The surface that this nanobody covers on YecD, an uncharacterized isochorismatase family protein from Escherichia coli O157:H7, consists mainly of loops and a short helical turn, bordered by strand residues. All structures and outcomes described here come from computation, and none from experiment.

Target sequence: MLELNAKTTALVVIDLQEGILPFAGGPHTADEVVNRAGKLAAKFRASGQPVFLVRVGWSADYAEALKQPVDAPSPAKVLPENWWQHPAALGATDSDIEIIKRQWGAFYGTDLELQLRRRGIDTIVLCGISTNIGVESTARNAWELGFNLVIAEDACSAASAEQHNNSINHIYPRIARVRSVEEILNAL

Starting nanobody, numbered sequentially like the target: EVQLLESGGGEVQPGGSLRLSCAASGFTFSKAYMSWYRQAPGKQREWVSTISSGGTTYYAESVKGRFTISRDNAKNTLYLQMSSLRAEDTAVYYCATTEYRYTPDTIRFRFYWGQGTLVTVKP

Co-folded model of the target and the binder:
Amino acid sequence: MLELNAKTTALVVIDLQEGILPFAGGPHTADEVVNRAGKLAAKFRASGQPVFLVRVGWSADYAEALKQPVDAPSPAKVLPENWWQHPAALGATDSDIEIIKRQWGAFYGTDLELQLRRRGIDTIVLCGISTNIGVESTARNAWELGFNLVIAEDACSAASAEQHNNSINHIYPRIARVRSVEEILNAL
Amino acid sequence: EVQLLESGGGEVQPGGSLRLSCAASGFTFSKAYMSWYRQAPGKQREWVSTISSGGTTYYAESVKGRFTISRDNAKNTLYLQMSSLRAEDTAVYYCATTEYRYTPDTIRFRFYWGQGTLVTVKP
Repeated sequence: MLELNAKTTALVVIDLQEGILPFAGGPHTADEVVNRAGKLAAKFRASGQPVFLVRVGWSADYAEALKQPVDAPSPAKVLPENWWQHPAALGATDSDIEIIKRQWGAFYGTDLELQLRRRGIDTIVLCGISTNIGVESTARNAWELGFNLVIAEDACSAASAEQHNNSINHIYPRIARVRSVEEILNAL
Repeated sequence: EVQLLESGGGEVQPGGSLRLSCAASGFTFSKAYMSWYRQAPGKQREWVSTISSGGTTYYAESVKGRFTISRDNAKNTLYLQMSSLRAEDTAVYYCATTEYRYTPDTIRFRFYWGQGTLVTVKP
């Protein structure tokens, strides 16, 4: 049975932005992830709980990007015009807290921890794309910072179901409670 | 400067219909996502519907099947056709858009809102 304290629980949505949606390869489609995250966000807003919308991206010259030698480098590309656009069903509003990150983790080089701490948050409901990349980097950091975590499994997606399931089955149970959006909605 | 002006609100009986309009200026309307939001007394402003620049429509679950968003790019006007209205639809309705700019140094975006138009569905 999932129990959540609404006064100390926030929603953190990772990289639900038009430019990232094509990377939702599975198991959940981009539309499913966005609609389910939108339901969470609407519920959190209605109860006065904070909604953090995290987006990722870089300047045209990629000055903020990590450039260390790696075996699978990502070439710099011109970002599509809609890269930063919030998907409509997320229902973004100016009461949401915007976080801009330049890499996988949402805490690194951002004010996410400050915002969470100043609002008295001890529990994060986390969702977004990709399950095993930005969501997982954020989750691992949050756990080490002492936050309670709930992963909204069916509001996450990755490049493949295999990559998603590795995180859900082998990582997240050790650092979080893994639940469906419906279970989370019922606990709010 | 971005300006949004809503009209068409009023009182209506349960089950009735209203059509809201939003006159827009100060930006390239045909390239913008346009949205309706509403705020009931004592509640947070909530998303109702969005229409993309290409005409794709999105609806909050609470209004799906009852409300229809549309746009006229030649007139820079956004519409919301509301039908089967219920008491819980009583709210101030806001036309909205976001403007953001991506530059080498910053990402700037702002929500722009109209002043709102009141819709009252009698109990």

At the start, the binder's framework residues Tyr37, Trp47 and Trp113 line the target from Ala88 to Asp94. CDR2 rests on target Ala88, while CDR1 and CDR3 reach the area around target Trp84 and Gln85.

The substitution I107F enlarges a CDR3 residue that lies against target Trp84. The mutant ranks lower than the starting design. The phenylalanine meets target Ile100 and Arg102 instead, suggesting that a rigid ring fits the original site poorly.

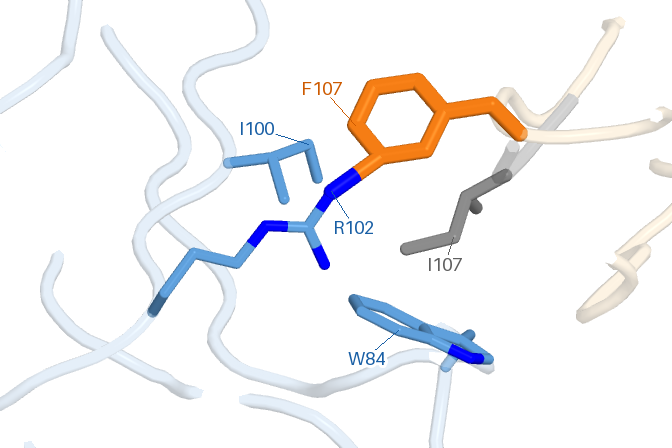
I107F is shown with the old side chain in gray, the new one in orange, and target Trp84, Ile100 and Arg102 in blue. In every panel, a dashed line is a polar contact in that particular model; the discussion ignores those that don't recur across predictions.

Y33F, Y100L and F111N together alter binder Tyr33, which touches target Gln85; Tyr100, which touches target Trp84 and Gln85; and Phe111, which covers target Ala92 to Asp94. This combination ranks far lower. It yields no reliable model of the complex, and the loss cannot be assigned to one substitution.

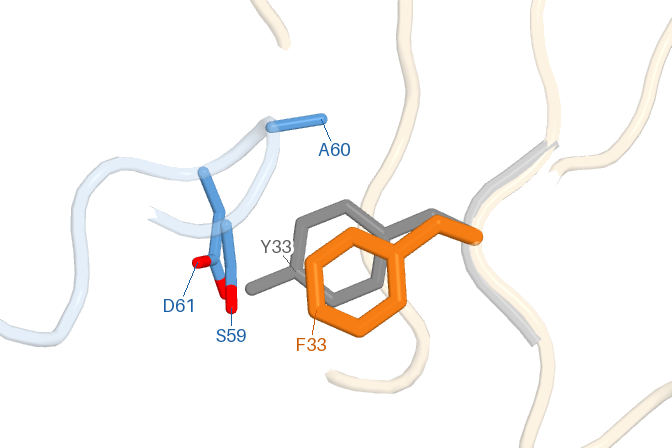
Y33F is shown near target Ser59, Ala60 and Asp61, with the old binder superimposed on the new pose.

Alone, Y33F removes the hydroxyl from the CDR1 ring resting on target Gln85. The mutant ranks lower. Its placement is uncertain, so a preference for a polar tip here is only an inference.

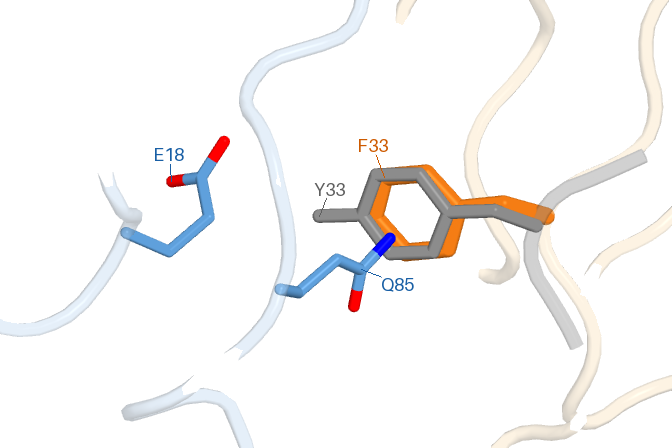
Y33F is shown with target Glu18 and Gln85.

F111D puts a carboxylate in place of the CDR3 ring covering target Ala92, Thr93 and Asp94. It ranks far lower. No dependable pose emerges, but aspartate plausibly sacrifices packing and repels target Asp94.

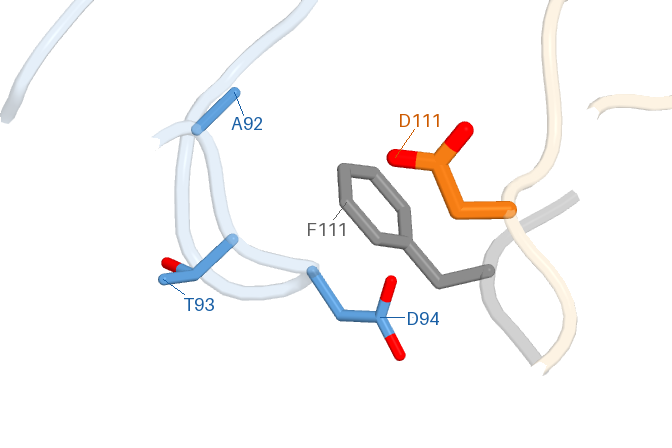
F111D appears beside target Ala92, Thr93 and Asp94.

The next mutant combines Y33R, Y102L and P104S. Beforehand, binder Tyr33 touches target Gln85, Tyr102 touches target Trp84, and the Pro104 backbone hydrogen-bonds to target Ser59. The mutant ranks far higher and becomes the running best. Arg33 keeps the Gln85 contact and bonds to the backbone of target His86, while binder Gln44 bonds to target Ser95. Neither Leu102 nor Ser104 holds a steady contact. Arginine is well suited to reaching a backbone carbonyl, although this mutant does not isolate its contribution.

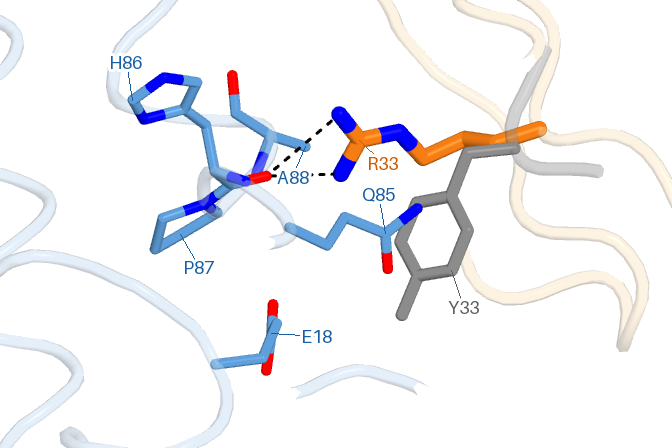
Y33R is shown with target Glu18 and Gln85 to Ala88.

A32G, R33W and R108Q replace binder Ala32, which has no stable contact; Arg33, which engages target Gln85 and His86; and Arg108, which grazes target Arg55. Together they rank lower. Trp33 lies against target Glu18 and Gln85 without the His86 bond, and binder Gln44 releases target Ser95. New hydrogen bonds from binder Tyr100 to target Trp84 and Gln85 apparently do not compensate.

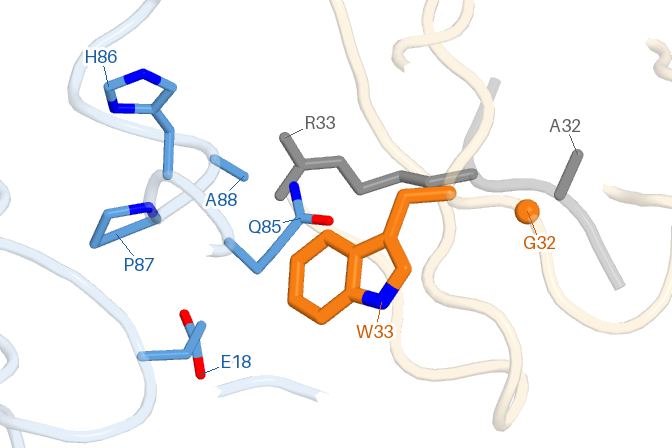
R33W and A32G are shown with target Glu18 and Gln85 to Ala88.

R33Y, R101L and I107F change the same Arg33, along with binder Arg101, which lacks a steady partner, and Ile107, which now touches target Trp84 and bonds through its backbone to target Arg55. The result ranks far lower. The pose is too uncertain for contacts to explain why.

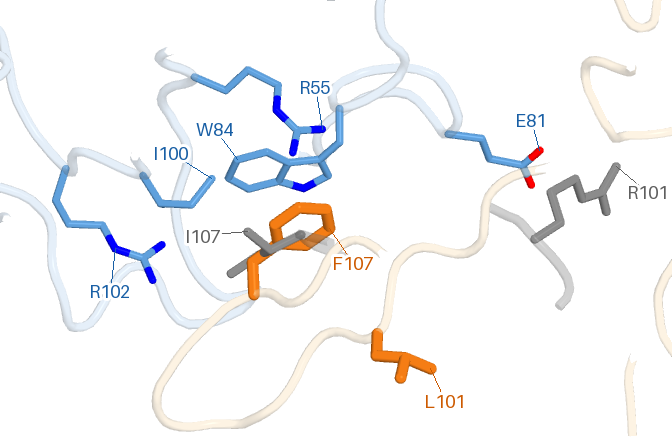
I107F and R101L appear with target Arg55, Glu81, Trp84, Ile100 and Arg102.

R33V shortens the side chain that reaches target Gln85 and the His86 backbone. This mutant ranks far lower. Valine only brushes Gln85, and the bond from binder Gln44 to target Ser95 disappears. Despite new packing elsewhere, the position seems to need arginine's reach and hydrogen bonding.

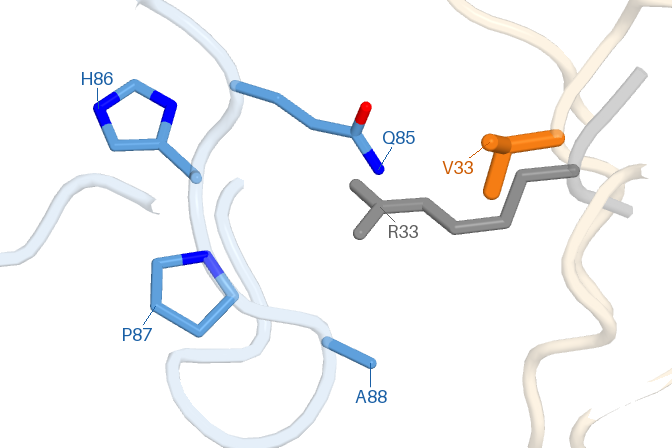
R33V is shown with target Gln85 to Ala88.

In CDR3, F109N exchanges a ring lying on target His86 for a small amide. The mutant ranks higher and is carried forward. Asn109 hydrogen-bonds to target Arg55 and His86, and meets target Glu98 through packing and a backbone hydrogen bond. This polar patch probably favors a side chain that can satisfy its donors and acceptors.

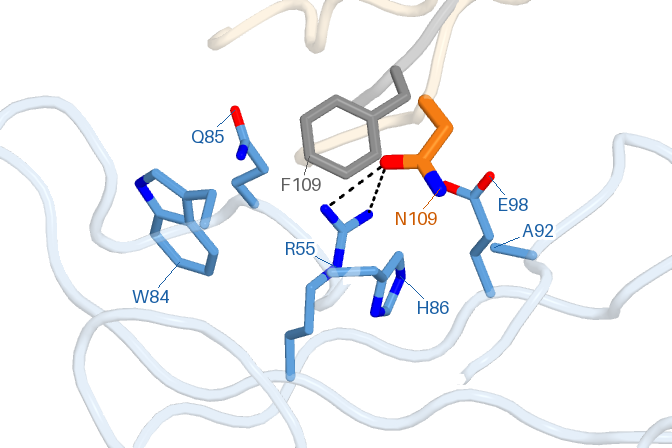
F109N is shown among target residues including Arg55, His86 and Glu98.

Y58F deletes the hydroxyl of a CDR2 ring that sits on target Ala88. The rank is essentially unchanged, and the running best keeps tyrosine. Phenylalanine preserves the contact, so the ring likely matters more than the hydroxyl.

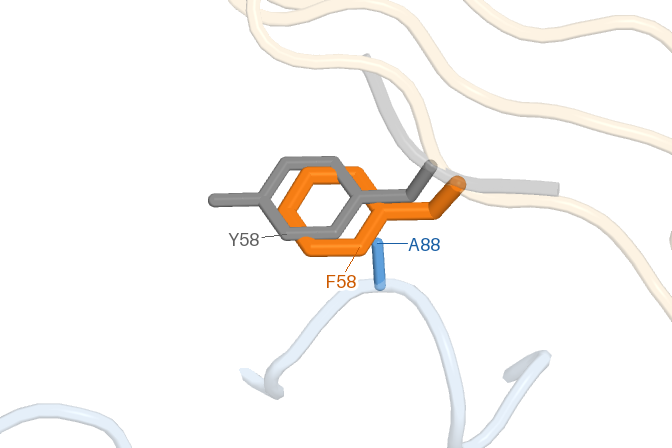
Y58F appears beside target Ala88.

N109K places a positive charge where asparagine bonds to target Arg55, His86 and Glu98. It ranks about level with the running best, which retains Asn109. Lysine still bonds to His86 and forms a salt bridge with Glu98, perhaps offsetting the lost bonds to Arg55 and between binder Trp113 and target Asp94.

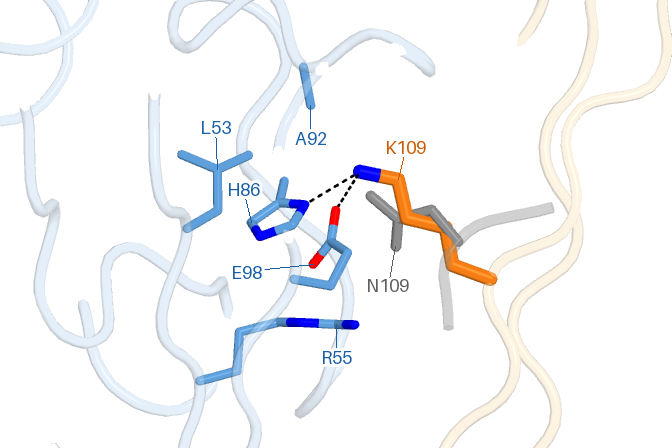
N109K is shown with target residues including Arg55, His86 and Glu98.

I107L moves the branch point of a side chain now packed against target Trp84 and Ile100. Ranking higher, this mutant becomes the running best. Leucine only skims target Glu98 and Ile100, while binder Tyr37 gains contact with target Thr93. The contacts do not clearly explain the gain; leucine may let CDR3 settle more easily than isoleucine or phenylalanine does.

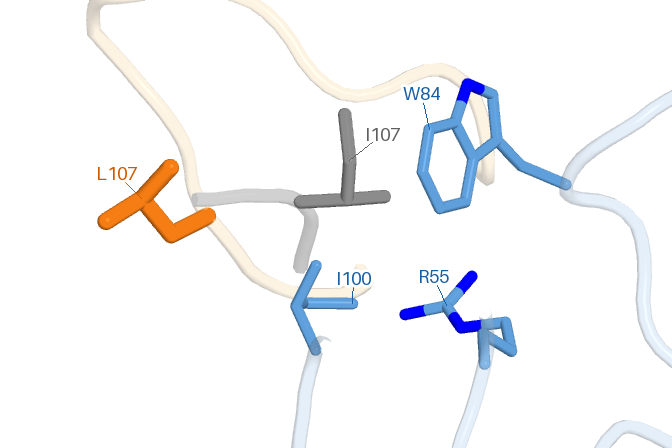
I107L is shown with target Arg55, Trp84 and Ile100.

R101K conserves the charge of a CDR3 residue with no persistent target contact. The mutant ranks lower. Lysine also finds no partner, while binder Arg33 loses target Ala88 and binder Tyr37 loses target Thr93, hinting at an indirect effect through loop shape.

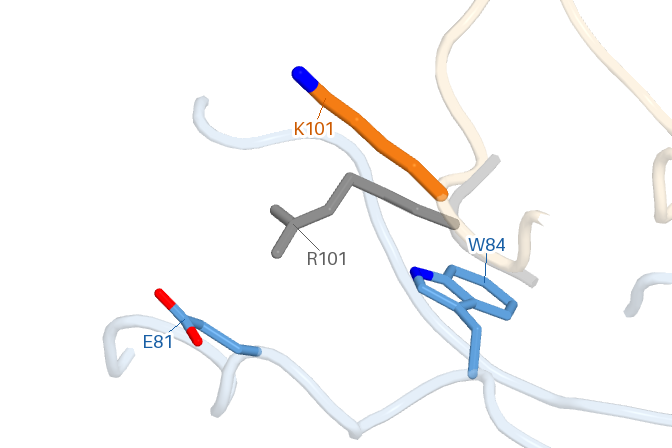
R101K appears with target Glu81 and Trp84.

Y100N replaces the CDR3 ring spread across target Trp84, Gln85 and His86. It ranks lower. Asparagine hydrogen-bonds to Gln85 but gives up the packing, which suggests that broad coverage counts for more here.

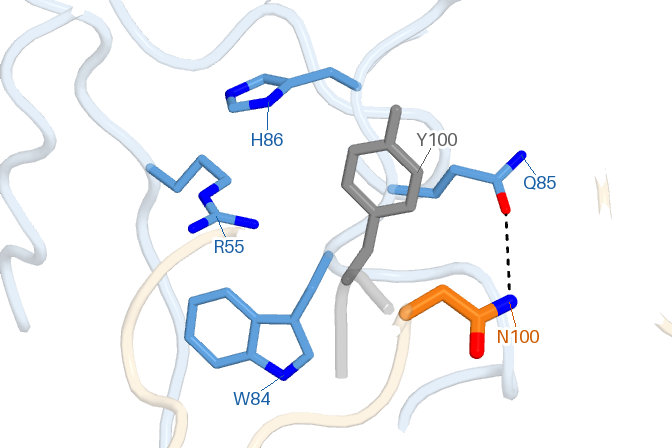
Y100N is shown with target Arg55 and Trp84 to His86.

R33H introduces an imidazole where arginine touches target Gln85 and Ala88 and bonds to the His86 backbone. The mutant ranks far lower. It cannot be placed with confidence; histidine, shorter and mostly neutral, presumably cannot reproduce arginine's interactions.

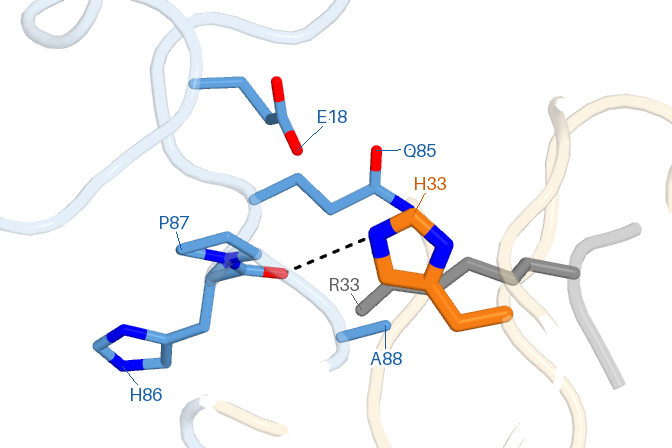
R33H is shown with target Glu18 and Gln85 to Ala88.

R108T alters a CDR3 residue in only glancing contact with target Arg55 and Glu98. This substitution ranks far lower. Threonine makes no lasting contact, and binder Arg33, Tyr100 and Leu102 lose packing on target Ala88, His86 and Trp84, respectively, although other contacts form. Arginine may support the loop's conformation or complement nearby acidic target residues.

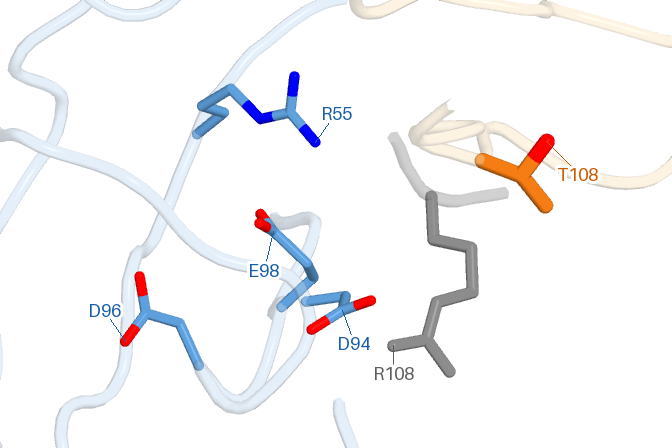
R108T appears with target Arg55, Asp94, Asp96 and Glu98.

R33Y restores the starting residue at the position contacting target Gln85, His86 and Ala88. The reversion ranks far lower. Tyrosine keeps only Gln85, and framework contacts with target Thr93 and Ser95 are lost. This single substitution shows the importance of Arg33 in the running best, plausibly through its bond to the target backbone.

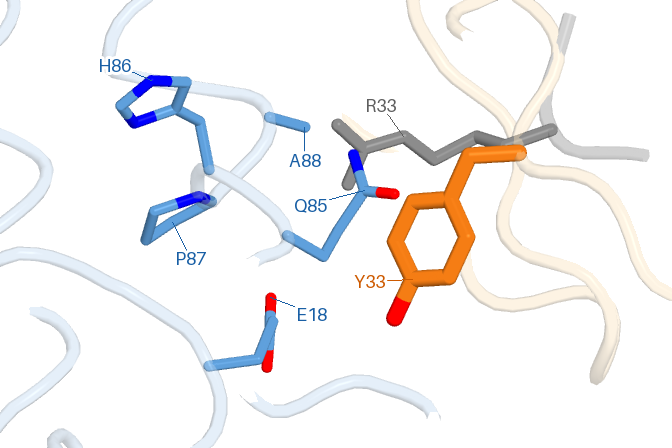
R33Y is shown with target Glu18 and Gln85 to Ala88.

R33W, R101L and R108Q jointly remove that arginine, the unpartnered binder Arg101, and binder Arg108 at the edge of target Arg55 and Glu98. The mutant ranks far lower. Trp33 rests on target Glu18 and Gln85, the other new residues make no steady contact, and neither binder position 33 nor Asn109 now bonds to target His86. Each altered position is sensitive on its own, so all may contribute.

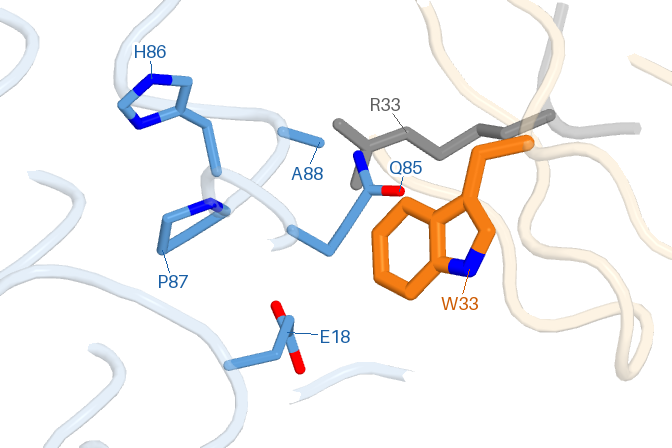
R33W is shown with target Glu18 and Gln85 to Ala88.

L102G removes a binder side chain that, in the running best, lies against target Trp84 and Ile100. It ranks lower. The glycine backbone bonds to target Arg102, but the packing is gone and binder Asn109 loses its bond to target His86. Lost nonpolar surface and a looser loop are both plausible causes.

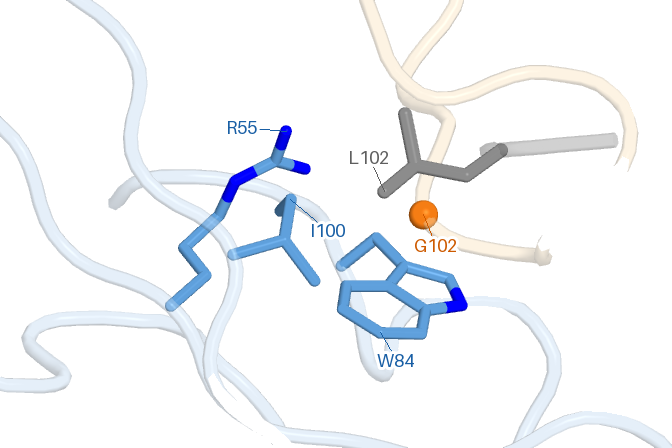
L102G appears with target Arg55, Trp84 and Ile100.

The best design overall carries Y33R, Y102L, P104S, I107L and F109N. It ranks far higher than the start and has a confidently predicted interface.

Its sequence is: EVQLLESGGGEVQPGGSLRLSCAASGFTFSKARMSWYRQAPGKQREWVSTISSGGTTYYAESVKGRFTISRDNAKNTLYLQMSSLRAEDTAVYYCATTEYRLTSDTLRNRFYWGQGTLVTVKP

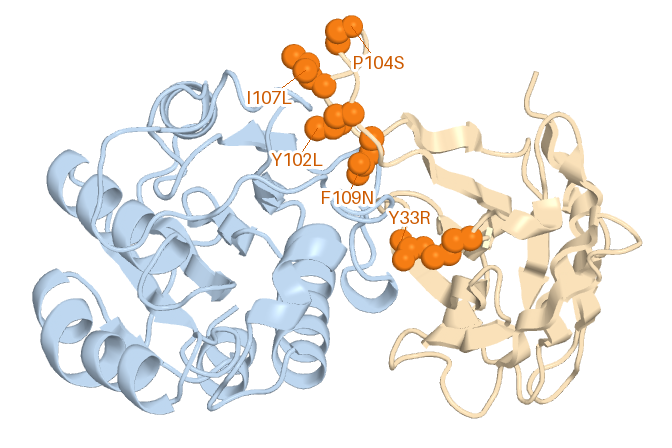
The whole final complex shows the target in pale blue and the binder in pale orange, with side chains that differ from the start as orange spheres.

On this surface, the predictions favor arginine at binder position 33, reaching the target His86 backbone, and a polar residue such as asparagine or lysine at 109, facing target His86 and Glu98. They favor aromatic rings at binder position 100, over target Trp84 to His86, and at 111, over target Ala92 to Asp94, while either tyrosine or phenylalanine serves at 58. Leucine suits binder positions 102 and 107, and binder Arg101 and Arg108 are worth keeping despite little direct contact. Framework Tyr37, Trp47 and Trp113 also carry the modelled interface, though alternatives are untested. The predictions disfavor short or aromatic residues at binder position 33, asparagine at 100, glycine at 102, phenylalanine at 107 and aspartate at 111.